Q: What is the target, and what is the starting design?

A: The target is a bacterial PLP-dependent cysteine synthase family protein, possibly one domain of it, and the binder is a nanobody, numbered sequentially. All structures and outcomes here are computed predictions, not laboratory measurements.

Target: MPLVTRVTDLIGRTPLFELAATSTGTRLLLKLEQFNPTGAAKIRMAREMVLDAERRGLLASGGHIIESTSGNTGLGLAVVAAERGYRFTAVVDHHACKDKLRAMRAMGAELVYVADDGDDNLATTAREDHAEAMAAARPDAYFTEQHNNDANAVGYYAVAEELLEDVERVDI

Starting nanobody: EVQLVESGGGLVQAGESLRLSCAASGSVSSNRARGWYRQPPGKQREGVAAISSSGTALYAESVKGRFAISKANAKNTVYLQMNSLRPEDTAVYYCKVYLRGVQYWGQGTQVTVSS

A model of the two together, with the target as the first chain:
């Protein structure tokens, strides 16, 4: 078993589990993304958004990552930020899972709460608007804009590659 | 492609007011977040105020209640109204626009507040 010194080295290469197979050869396979650090696939995109920002010179050493998040993206960014020496602020509302908020805070994240008046679309817009303003207010801030960031999709390309490597052809 | 030009700085007495303007040109950013920063003599640049695309304003604690940020989208301009100025508000004031992860800065305008 290899020694691992970086949590982000554990992202991906998640197990492929055969749940069932029929006598005709049809197989039901599960890609177990809960085996990523943080327990979700979102850390794949979180890492890629940060690495993309570094490559493009948009995130300076010791910089400040800001994101509007409902949970798993925030957990992923908290891990990546802690590992790479960034400050991280998650803009949240009170509907977010308290255990996830505690985990983000334990990893050094700042939590900023935005009022929730019960409309899901208005709540999402309010969080994103607040995150945008914070990025404008802080000198070294980078708002990852998960819903408008092409690096999001790039972070998931490896899922398809892993599937192809583990199963020569995905059964229909 | 984005150009930012600050204006409205100058020398004033403590307790007086100034209004800074920041006009943006080039690639349009009229509906993007805008911010004001300042760099006091011999100190690092610090945030002062920001306004989101929808008009939500944030302020540094040291200026809350004295400064007001606003924007005129038709003019692609953001303003900073600075009231009850103090000598510690003396700084070069910069505006910033944040567009798709890129930060664009103006050249700055000097504000000097004498006691």
């Amino acid at each position: 078993m290899p020694l691992v010194t970086r949590v982000t080295d554990l992202i991906g290469r998640t197990p492929l589990f055969e749940l069932a197979a029929t006598s005709t050869g049809t197989r039901l396979l599960l890609k177990l993304e809960q085996f990523n650090p943080t327990g979700a696939a979102k850390i794949r995109m979180a890492r890629e958004m940060v690495l993309d920002a570094e490559r493009r010179g948009l995130l300076a050493s010791g910089g400040h990552i800001i994101e509007s998040t409902s949970g798993n993206t925030g957990l992923g960014l908290a891990v990546v930020a802690a590992e790479r020496g960034y400050r991280f602020t998650a803009v949240v509302d009170h509907h977010a899972c308290k255990d996830k908020l505690r985990a983000m805070r334990a990893m050094g994240a700042e939590l900023v709460y935005v009022a929730d008046d019960g409309d899901d679309n208005l709540a999402t817009t309010a969080r994103e608007d607040h995150a945008e303003a914070m990025a404008a207010a802080r000198p070294d801030a980078y708002f990852t804009e998960q819903h408008n960031n092409d690096a999001n999709a790039v972070g998931y390309y490896a899922v398809a590659e892993e599937l192809l490597e583990d199963v020569e052809r995905v059964d229909i | 492609e984005v150009q930012l030009v600050e204006s409205g700085g100058g020398l004033v007495q403590a307790g007086e007011s100034l209004r800074l303007s920041c006009a943006a040109s080039g690639s349009v950013s009229s509906n993007r977040a805008r911010g004001w920063y300042r760099q006091p003599p011999g100190k690092q640049r610090e945030g002062v105020a920001a306004i989101s695309s929808s008009g939500t304003a944030l302020y540094a604690e040291s200026v809350k209640g004295r400064f007001a940020i606003s924007k005129a989208n038709a003019k692609n301009t953001v303003y900073l109204q600075m009231n009850s100025l103090r000598p510690e508000d003396t700084a070069v004031y910069y505006c910033k626009v944040y567009l798709r992860g890129v930060q664009y800065w103006g050249q700055g305008t000097q504000v000097t507040v004498s006691s």

Q: How does the nanobody sit?

A: It lies along the target helix spanning Asp129 to Ala137 and the loop and strand beyond. Its CDR2 hydrogen-bonds to Asp129 and Glu132, while framework Tyr37 and CDR3 bond to target backbone. Each round is compared with the parent, the best design so far.

Q: Is the variant with lysines in place of the binder's Arg32 and Ser53 predicted to bind better?

A: No, worse. In the parent, CDR1's Arg32 forms a salt bridge with target Glu145, and CDR2's Ser53 hydrogen-bonds to Glu132. Lysine could complement either acid, but the variant has no reliable placement, and neither substitution can be singled out.

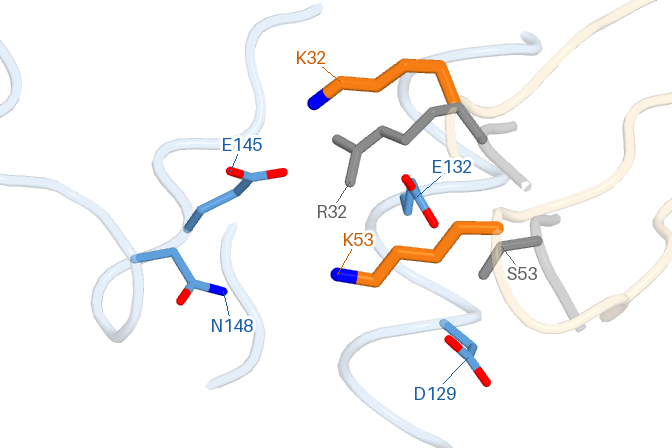
Lysines at binder positions 32 and 53 near Glu132 and Glu145, with old side chains gray, new ones orange and target residues blue. These views use one predicted model apiece and draw its polar contacts as dashes; a bond that most other predictions lack is treated as absent in the text.

Q: Does predicted binding rise with tryptophan in place of Tyr98 and alanine in place of Gly101, both in CDR3?

A: No, it falls. Tyr98 rests against target Ala135, Tyr142 and Phe143 and bonds to Phe143's backbone, whereas Gly101 only grazes the target. The variant's position is uncertain; tryptophan's bulk and missing hydroxyl may contribute.

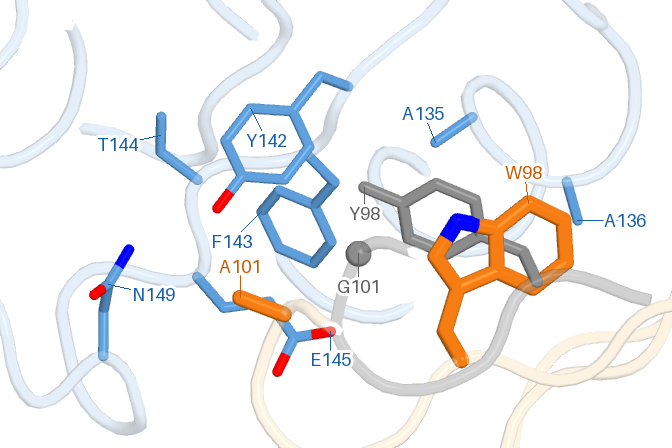
Binder Trp98 and Ala101 near target Ala135, Tyr142 and Phe143.

Q: How does alanine in place of CDR2's Ser52 rate?

A: It is predicted to hurt. The serine hydrogen-bonds to target Asp129 and nestles against Ala133. Alanine drops the hydroxyl, and this variant finds no dependable fit.

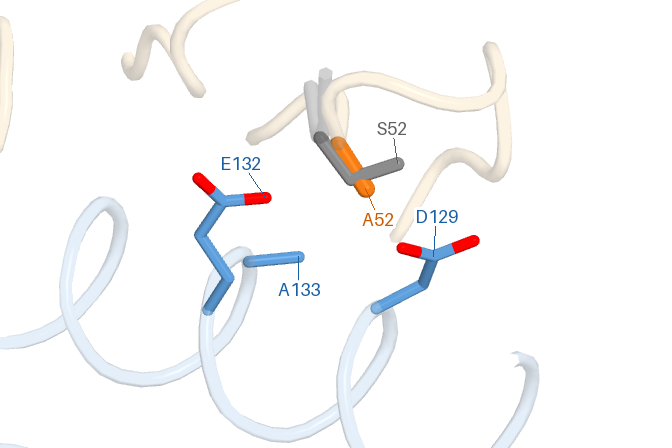
Binder Ala52 beside target Asp129, Glu132 and Ala133.

Q: Should I worry about asparagine in place of Ser52 with serine in place of Gly101?

A: Yes, binding is predicted to worsen. Asparagine could still donate a hydrogen bond to Asp129, but may be too large beside the helix. With the complex unresolved, serine's share is unknown.

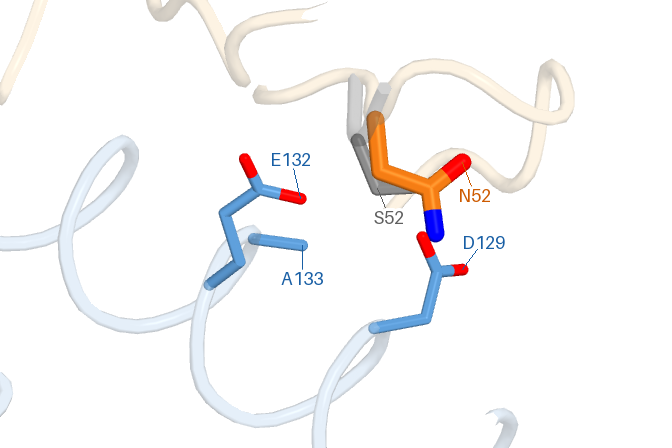
Binder Asn52 near Asp129 and Ala133, with the variant laid onto the parent's pose.

Q: Does lysine in place of Arg32, with asparagine in place of Gly101, hurt or help?

A: It hurts, by prediction. Lysine keeps the charge facing target Glu145, and asparagine restricts a flexible, peripheral position. No trustworthy pose emerges, so contacts cannot explain the decline.

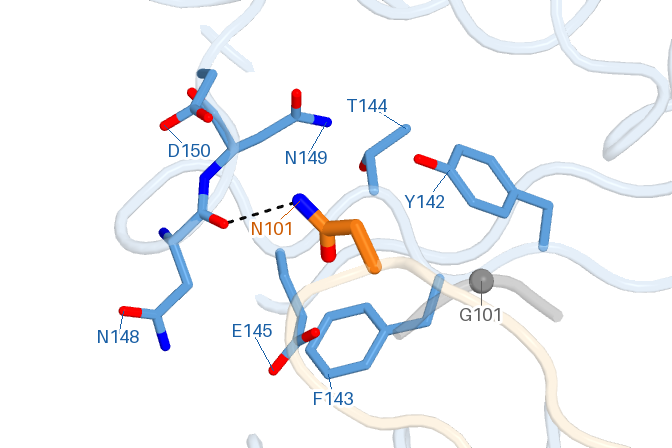
Binder Asn101 near target Tyr142, Glu145 and Asn149.

Q: Is lysine in place of Ser53, with isoleucine in place of CDR3's Gln103, predicted to make a better binder?

A: No, a worse one. Gln103 bonds to the backbone of target Pro139 and Ala141, which isoleucine's side chain cannot do, and lysine removes the short hydroxyl beside Glu132. Either might explain the uncertain placement.

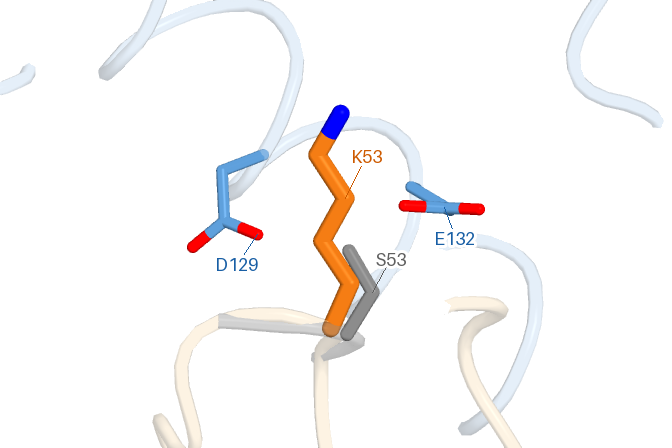
Binder Lys53 near target Asp129 and Glu132.

Q: Does modelled binding rise with threonine in place of Ser52 and isoleucine in place of the binder's Leu58?

A: No, it falls. CDR2's Leu58 lies against target Ala133 and Met134. Both replacements branch close to the backbone and might crowd the helix, though no clear pose confirms this.

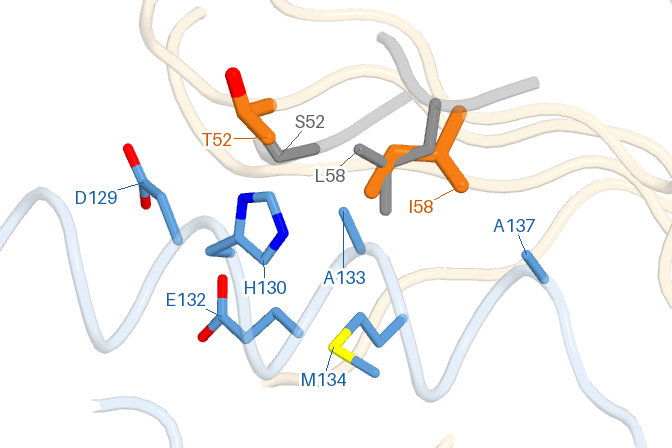
Binder Thr52 and Ile58 near target Asp129, Ala133 and Met134.

Q: How would you rate glycine in place of CDR2's Ser54?

A: It is predicted to help greatly, and becomes the parent. Position 54 loses its side-chain hydrogen bond to target Asp129 but keeps the backbone one. Binder Thr56 adds a backbone bond to Asp129, and Gln103 settles against Pro139. Glycine's flexibility probably lets the turn wrap the carboxylate more closely.

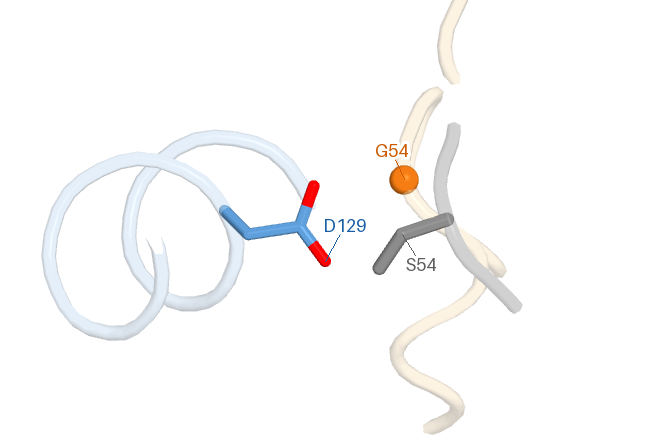
Binder Gly54 beside target Asp129.

Q: Might tryptophan in place of Lys96 and tyrosine in place of Gln103 wreck binding?

A: Yes, it is predicted to worsen sharply. In the parent, CDR3's Lys96 bonds to the backbone of target Ala135 and Ala136, and Gln103 to that of Pro139. Rigid rings may suit these sites less than flexible donors do; the variant has no settled position.

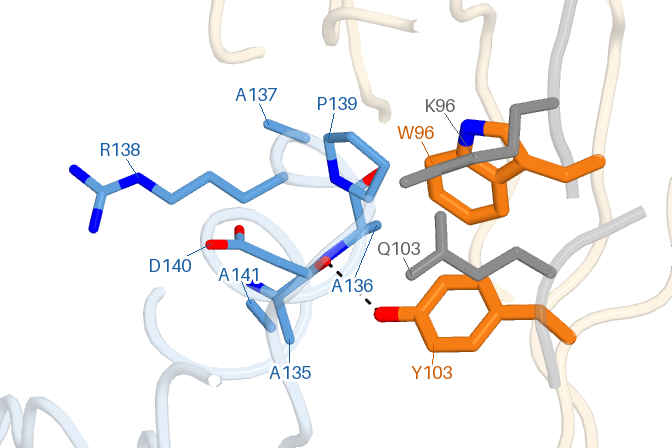
Binder Trp96 and Tyr103 near target Ala135, Ala136 and Pro139.

Q: Does isoleucine in place of Ala33, with tryptophan in place of Tyr98, help or hurt?

A: It hurts predicted binding badly. CDR1's Ala33 sits against target Glu132, while Tyr98 covers Ala135 and Ala136 and bonds to Phe143's backbone. Both replacements add bulk, a possible reason no convincing complex appears.

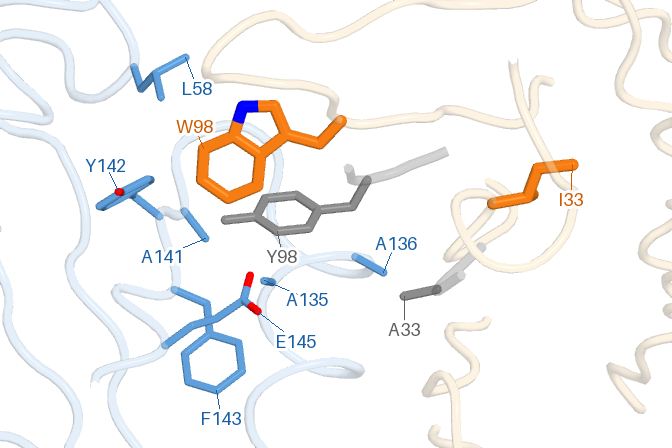
The Ile33 and Trp98 variant laid onto the parent's pose, near target Ala135 and Phe143.

Q: Is the variant with asparagine in place of Ser52 and leucine in place of Tyr98 predicted to be better?

A: No, far worse. Leucine's side chain cannot bond to target Phe143, and asparagine enlarges a residue tucked against Asp129, Glu132 and Ala133. The pose is doubtful, and either could be responsible.

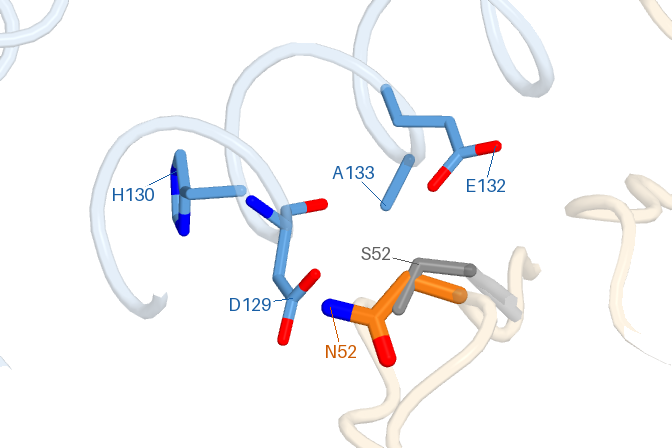
Binder Asn52 near target Asp129, Glu132 and Ala133.

Q: Does predicted binding rise with leucine in place of Arg34 and tryptophan in place of Ser53?

A: No, it falls. CDR1's position 34 only brushes target Ala136 either way. Trp53 loses serine's backbone and side-chain bonds to Glu132, and binder Ser52 loses its packing there. That suggests position 53, although the substitutions come together.

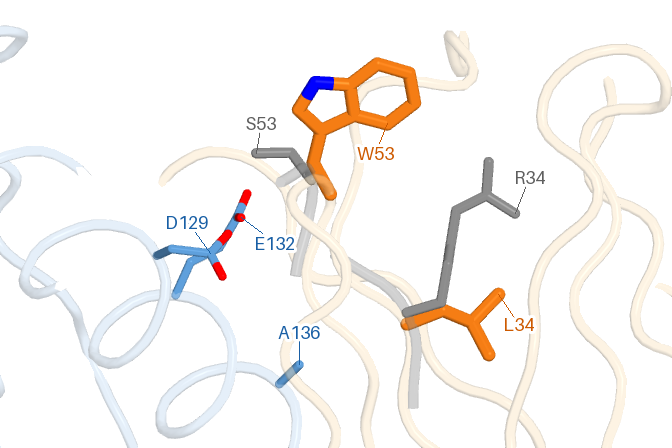
Binder Leu34 and Trp53 near target Asp129, Glu132 and Ala136.

Q: How do tyrosine in place of Arg34 and tryptophan in place of Val102 rate?

A: They help in the prediction, and both carry forward. CDR3's Trp102 lies against the target's Leu58, a hydrophobic side chain valine scarcely reaches. Tyr34, like arginine, merely skims Ala136. This round cannot divide the credit.

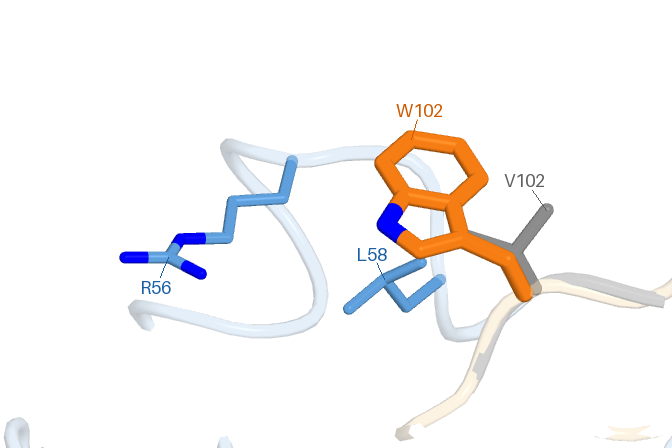
Binder Trp102 near target Arg56 and Leu58.

Q: Should I worry about threonine in place of Ser52 and serine in place of Gly54?

A: Yes, predicted binding drops steeply, with no credible placement. Serine undoes the favorable glycine beside target Asp129, and threonine adds a methyl group against the helix, possibly compounding the loss.

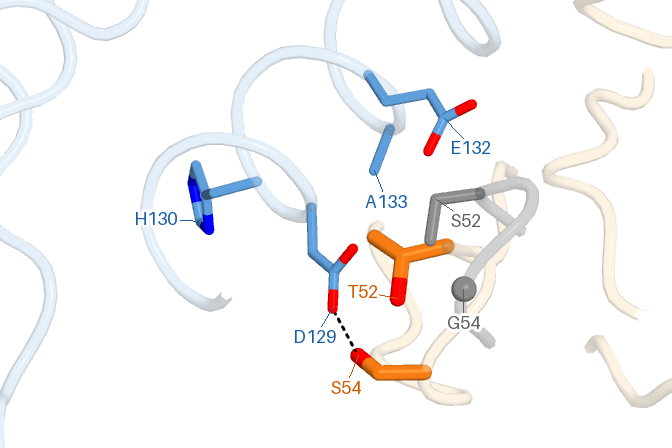
Binder Thr52 and Ser54 near target Asp129 and Ala133.

Q: Does lysine in place of Arg32, with alanine in place of Ser52, hurt or help?

A: It is predicted to help, giving a new parent. Neither residue at 32 contacts the target consistently now. Ala52 gives up the hydrogen bond to Asp129 but keeps its packing, while binder Gly55 gains a backbone bond to Asp129 and Thr56 closes against it. Alanine hurt in the starting design, so context matters: perhaps the Gly54 turn makes the hydroxyl dispensable. Lysine's contribution remains unseparated.

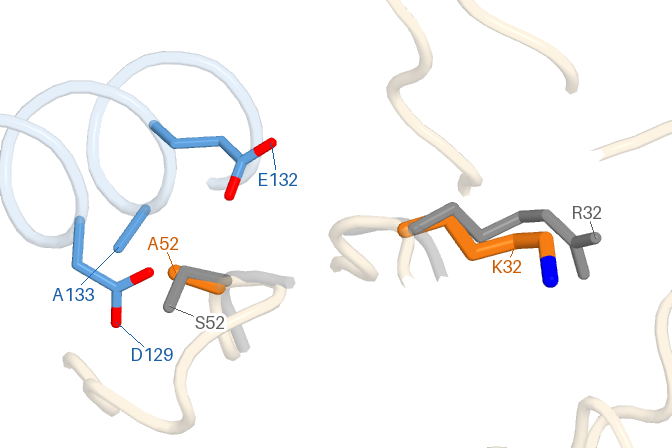
The Lys32 and Ala52 variant near target Asp129, Glu132 and Ala133.

Q: Is valine in place of Trp102 predicted to give a better binder?

A: No, a comparable one, so the parent stays. Valine loses most of the contact with the target's Leu58, which therefore seems to matter little here. Tyr34 may have supplied the earlier gain, though its contacts don't show how.

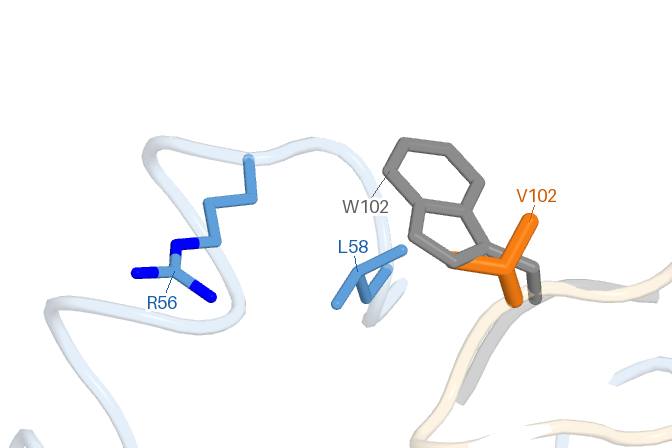
Binder Val102 near target Arg56 and Leu58.

Q: Which design is best overall?

A: The one carrying Lys32, Tyr34, Ala52, Gly54 and Trp102. It is predicted to bind far better than the start, with a confidently modelled interface.

Final nanobody: EVQLVESGGGLVQAGESLRLSCAASGSVSSNKAYGWYRQPPGKQREGVAAIASGGTALYAESVKGRFAISKANAKNTVYLQMNSLRPEDTAVYYCKVYLRGWQYWGQGTQVTVSS

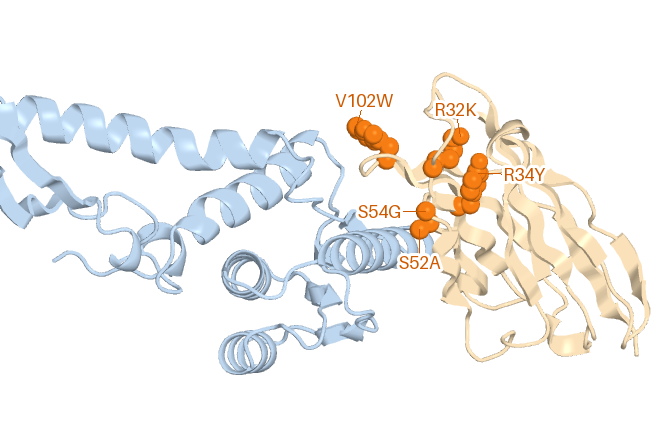
The final complex, target pale blue and binder pale orange, with changed side chains as orange spheres.

Q: What does this target want from a binder?

A: The predictions favor a compact CDR2 turn around target Asp129, offering backbone hydrogen bonds from Gly54, Gly55 and Thr56. Glycine at 54 is the clearest gain. Position 52 favors a small residue, with alanine succeeding alongside Gly54 and Lys32, and Ser53 supplies hydrogen bonds to Glu132.

The binder's Ala33, Ala50 and Leu58 cover the helix, while Tyr37, Lys96 and Tyr98 provide donors for exposed target backbone. Position 102 accepts valine or tryptophan. The predictions discourage larger residues at 52 and 53 and replacing Lys96 or Tyr98, though those warnings all come from paired substitutions.